Editing a minibinder against a Pseudomonas immunity protein

The target was the Immunity MXAN-0049 protein domain-containing protein from Pseudomonas, possibly just one domain of it.

Target sequence: MKLLGIKSLVSNVGALISLRDVKGRLSKFFIWNEIDGGFLKFTVPRGEAQAGITPRRLQVVDYLETDIGIPVFSRKAKDRLLEVAPGEVEFYECVVVCKGEEYSFFLGKILKYLPLIDEQRSTFRLLAEGERLLDDAVYKDGTIAEFYMARDREFCERLVVSSQFVELCKQGGLEVGFSKP

Starting binder: MSKESKKRVARLFRLFRSLVSRFFRAGGDEDIYVAAVLSLPPDEASEARIEKAYRAFIKARKR

All structures and binding outcomes here were predicted by a model, and none was measured in an experiment.

The first variant, Arg25Glu, ranked worse than the starting design. Arg25, in the binder's first helix, had rested against the target's Trp32 and formed a salt bridge with its Glu34. With glutamate there, the model could not place the binder reliably. Swapping an attraction for two neighboring negative charges was the likely cause.

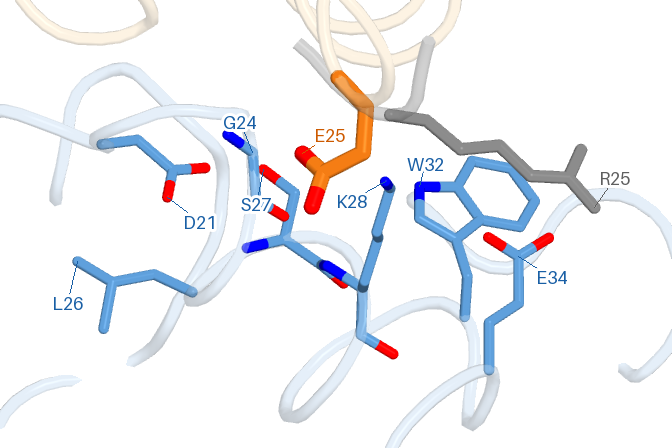
Arg25Glu laid onto the earlier pose near target Trp32 and Glu34, with the old side chain gray, the new one orange and target residues blue. In every panel, a dashed line is a polar contact in that particular model; only those that persist from model to model count as bonds in the text.

Leu19Phe, in the same helix, weakened the modelled interaction. The leucine had made hydrophobic contact with the target's Leu127 and Leu133, while the variant yielded no trustworthy pose. Phenylalanine is also hydrophobic, so its larger, rigid ring may simply have been a poor fit.

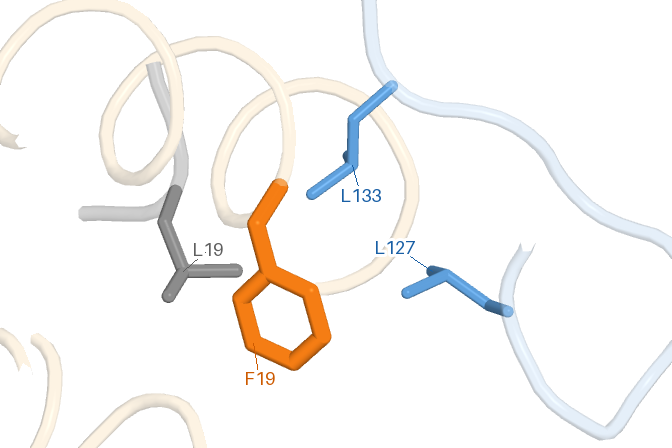
Leu19Phe beside target Leu127 and Leu133.

Arg17Gln ranked better and was carried forward. The arginine, also in the first helix, had touched the target's Leu16, formed a salt bridge with Glu65 and hydrogen-bonded to the backbone of Thr66. Glutamine kept the backbone bond and made a hydrogen bond to Glu65. The pose shifted, and binder Arg14 traded a like-charge encounter with target Arg158 for a salt bridge to Glu65. Binder Glu30 also paired with target Arg20, and Ser21 replaced Phe24 against target Ile68. The shorter, neutral side chain may have let neighboring charges find better partners.

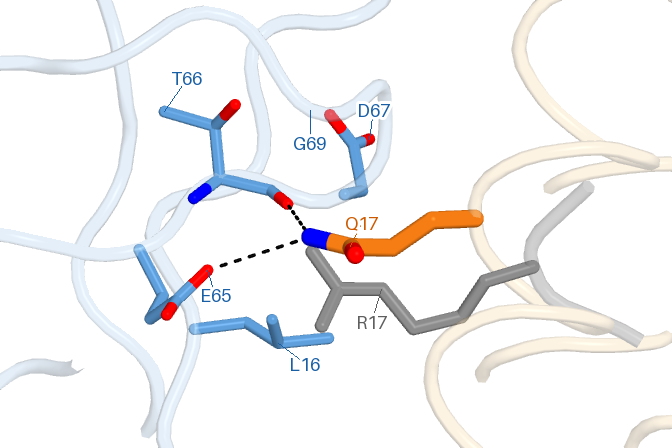
Arg17Gln with target Leu16, Glu65 and Thr66.

Together, Arg22His and Arg49Leu were expected to reduce affinity relative to the best design so far. Arg22, in the first helix, had lain against the target's Trp32 and Leu133, formed salt bridges with Glu131 and Glu157, and bonded to the backbone of Arg132. Histidine kept the packing and added target Leu127, but its only polar link was a hydrogen bond to Glu131. Position 49, in the third helix, went from grazing the target to making no lasting contact. The lost salt bridges were the likelier explanation, though the edits were not tested separately.

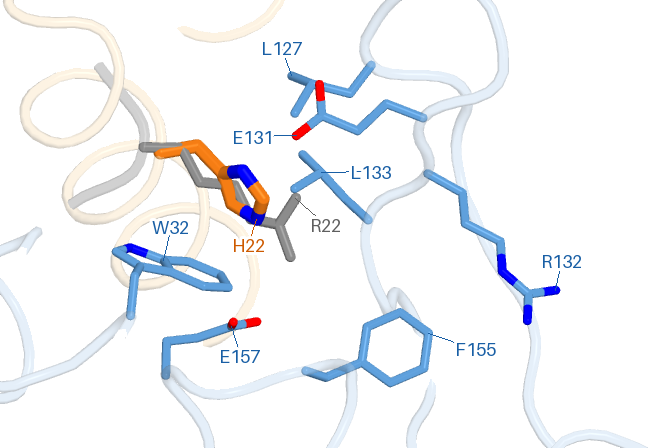
Arg22His among target Trp32, Glu131, Leu133 and Glu157.

The modelled interaction got stronger with Ser18Ala and Phe57Tyr, and both were kept. In the first helix, Ala18 still touched the target's Glu157 but lacked serine's hydrogen bond to it. In the third, Phe57 had made no consistent contact, whereas tyrosine reached the target's Leu127 and Glu131 and hydrogen-bonded to the latter. Binder Phe24 also returned to target Ile68. Tyrosine's hydroxyl offered a plausible reason for the gain, but this variant alone could not divide the credit.

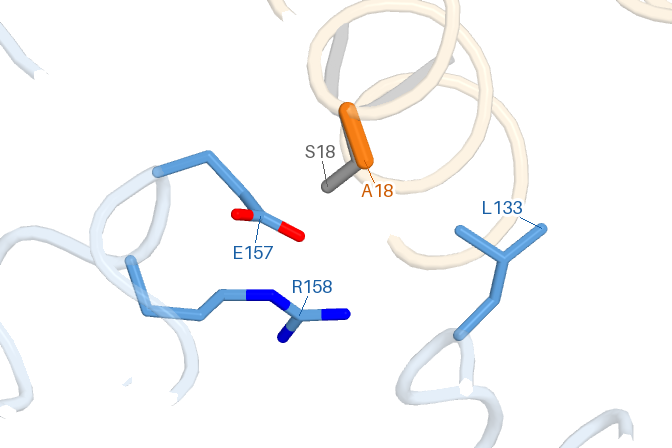
Ser18Ala near target Leu133, Glu157 and Arg158.

Val20Lys ranked far worse than the best design so far. The valine, in the first helix, had sat against the target's Asp67 and Ile68. Lysine kept those contacts and even added a salt bridge to Asp67, but Tyr33, in the binder's second helix, lost its packing and hydrogen bond with that aspartate. The long side chain may have disturbed a snug arrangement worth more than the new charge pair.

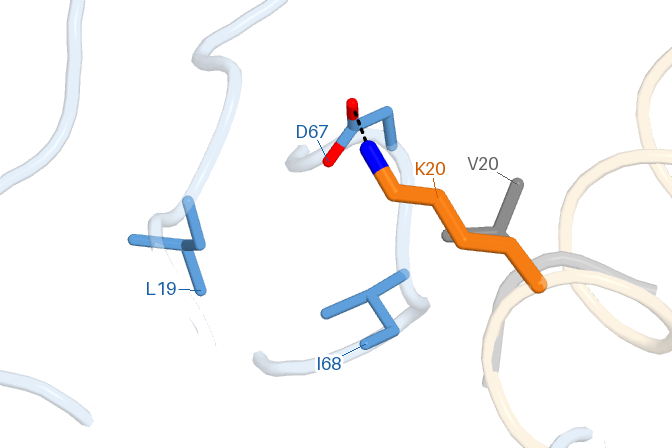
Val20Lys with target Asp67 and Ile68.

Combining Gln17Pro with Arg25Asp made the modelled interaction much weaker. No dependable pose emerged, and either edit could have been responsible. Proline tends to break helices and cannot supply glutamine's hydrogen bond to the backbone of target Thr66. Aspartate, like glutamate before it, put a negative charge where arginine had paired with target Glu34.

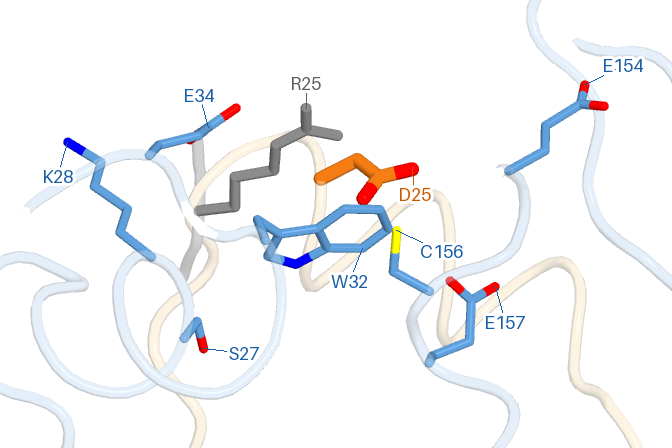
Arg25Asp laid onto the earlier pose near target Lys28, Trp32 and Glu34.

Tyr57Glu was expected to reduce affinity sharply. The tyrosine had leaned on the target's Leu127 and hydrogen-bonded to its Glu131, and with glutamate the binder's placement became uncertain. The edit removed the ring and probably set one acid against another.

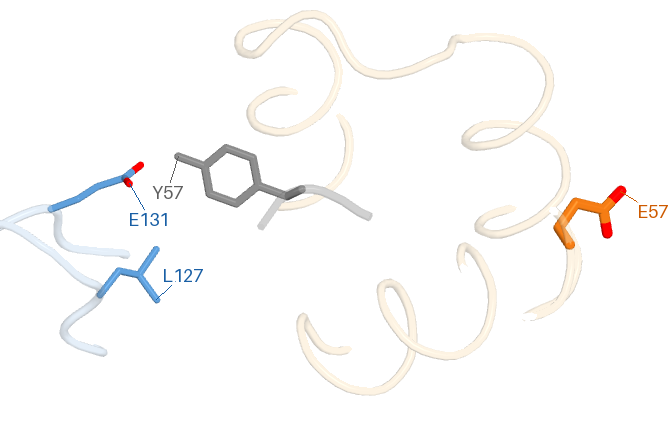
Tyr57Glu laid onto the earlier pose beside target Leu127 and Glu131.

Tyr54Met, nearby in the third helix, also ranked far worse. Tyr54 had rested on the target's Leu127, but methionine held no stable contact, and binder Tyr33 stopped packing against target Asp67. A flexible chain was apparently a poor substitute for the broad aromatic ring.

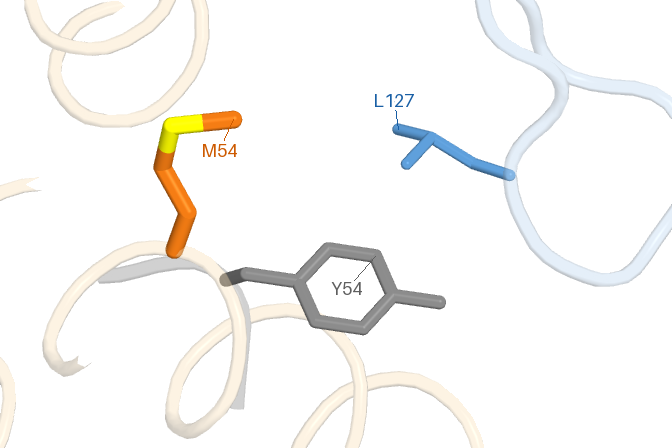
Tyr54Met next to target Leu127.

With Arg25Asn and Tyr33Trp, the modelled interaction weakened greatly. Asn25 still touched the target's Trp32 and gained a backbone hydrogen bond to its Lys28, but the salt bridge to Glu34 became a hydrogen bond. Trp33, bulkier and without a hydroxyl, lost tyrosine's hold on target Asp67. Binder Phe13 and Arg14 also came away from target Glu65. Both edits gave up useful-looking contacts, so neither could take the blame alone.

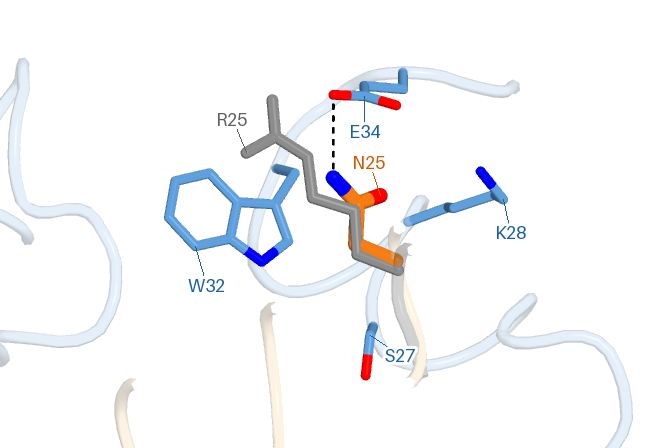
Arg25Asn with target Lys28, Trp32 and Glu34.

Ala56Leu was expected to enhance affinity and joined the best design so far. Neither residue at this third-helix position made steady contact with the target, so the contacts did not explain the gain. Leucine may have improved the binder's own packing.

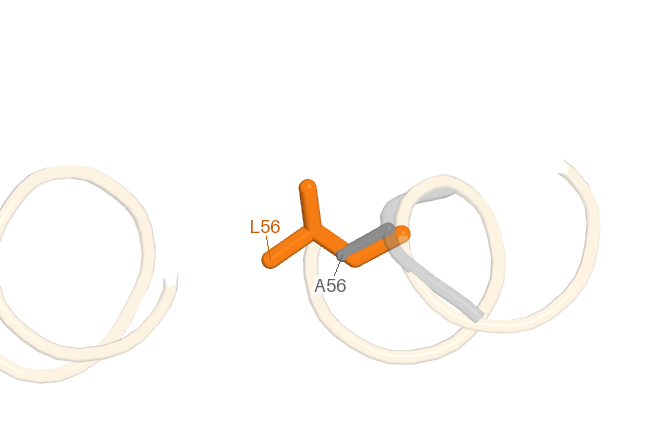
Ala56Leu, with no target residue close enough to be drawn.

The pair Val20Leu and Phe23Tyr, both in the first helix, ranked far worse. Leu20 lost valine's contacts with the target's Asp67 and Ile68, while Tyr23 touched target Lys7, where phenylalanine had had no regular partner. The pose moved, and binder Arg14 lost its links to target Glu65 and the backbone of Ile6. This fitted a preference for a compact residue at position 20, although Tyr23 could also have driven the shift.

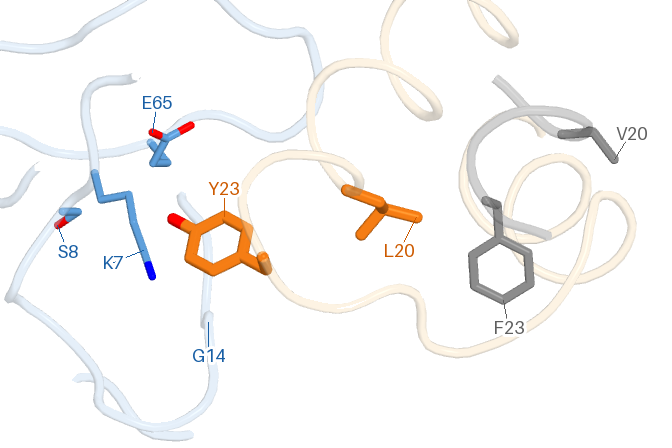
Val20Leu and Phe23Tyr, with the old binder laid onto the new pose, near target Lys7, Ser8, Gly14 and Glu65.

Val20Lys, now in the design carrying Leu56, again made the modelled interaction much weaker. This time lysine only brushed the target's Asp67 and lost Ile68. The binder shifted, pulling Phe13 off target Leu16 and Glu65 and bringing Arg14 near the like charge of target Arg158. With or without a salt bridge, lysine seemed too long for this spot.

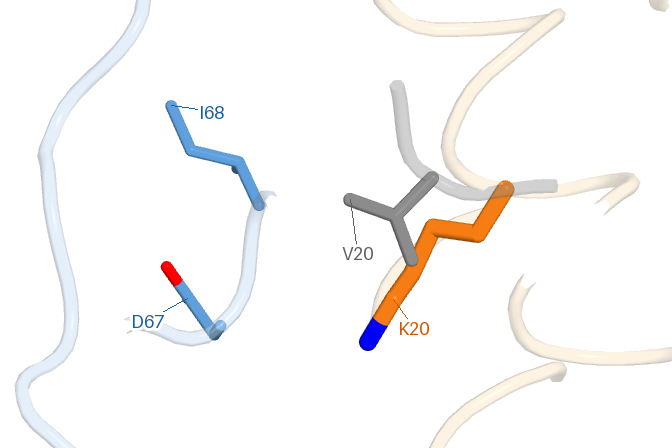
Val20Lys in the Leu56 design, near target Asp67 and Ile68.

Ala18Ser left the ranking essentially unchanged, and alanine stayed. Serine restored the hydrogen bond to the target's Glu157 without any clear benefit. This suggested that Phe57Tyr had supplied most of the gain when positions 18 and 57 changed together.

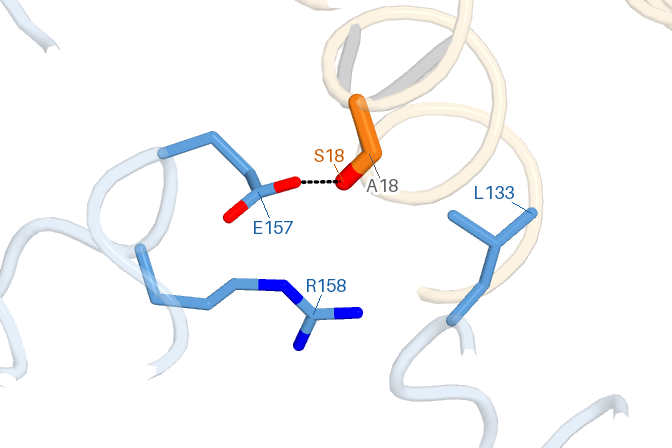
Ala18Ser beside target Leu133, Glu157 and Arg158.

Glu44Leu, in a binder loop, was expected to reduce affinity. Glutamate had only skimmed the target's Val13, whereas leucine settled against its Gly14 and Leu16. However, binder Arg14 lost its hydrogen bond to the backbone of target Ile6, which may have outweighed the added packing.

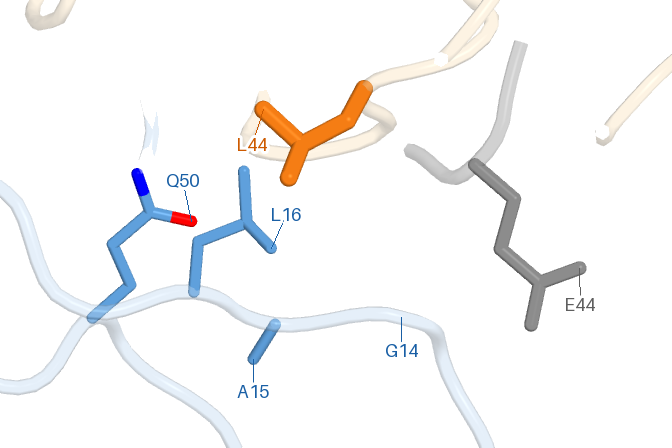
Glu44Leu, with the old binder laid onto the new pose, near target Gly14, Ala15 and Leu16.

The best design overall carried Arg17Gln, Ser18Ala, Ala56Leu and Phe57Tyr. It ranked far better than the start, and its interface was predicted with confidence.

Final binder: MSKESKKRVARLFRLFQALVSRFFRAGGDEDIYVAAVLSLPPDEASEARIEKAYRLYIKARKR

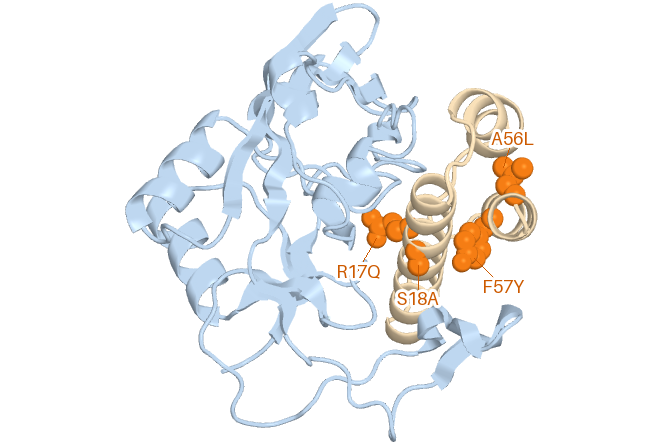
The whole final complex, with the target pale blue, the binder pale orange and the side chains that differ from the start as orange spheres.

The predictions favored a binder whose first helix carried most of the interface, with positive charges facing the target's acids: Arg11 at Asp135, Arg14 at Glu65, Arg22 at Glu131 and Glu157, and Arg25 at Glu34. Between them, they favored neutral glutamine at 17, leucine at 19 against target Leu133, and compact valine at 20 against target Asp67 and Ile68. Either alanine or serine served at 18. On the other helices, they favored tyrosines at 33, 54 and 57, meeting target Asp67, Leu127 and Glu131 respectively, and leucine at 56, away from the interface.

The predictions argued against acids at binder positions 25 and 57, larger side chains at 19 and 20, and giving up the ring at 54. They also disfavored new contacts that came at the cost of those made by binder Arg14 or Tyr33.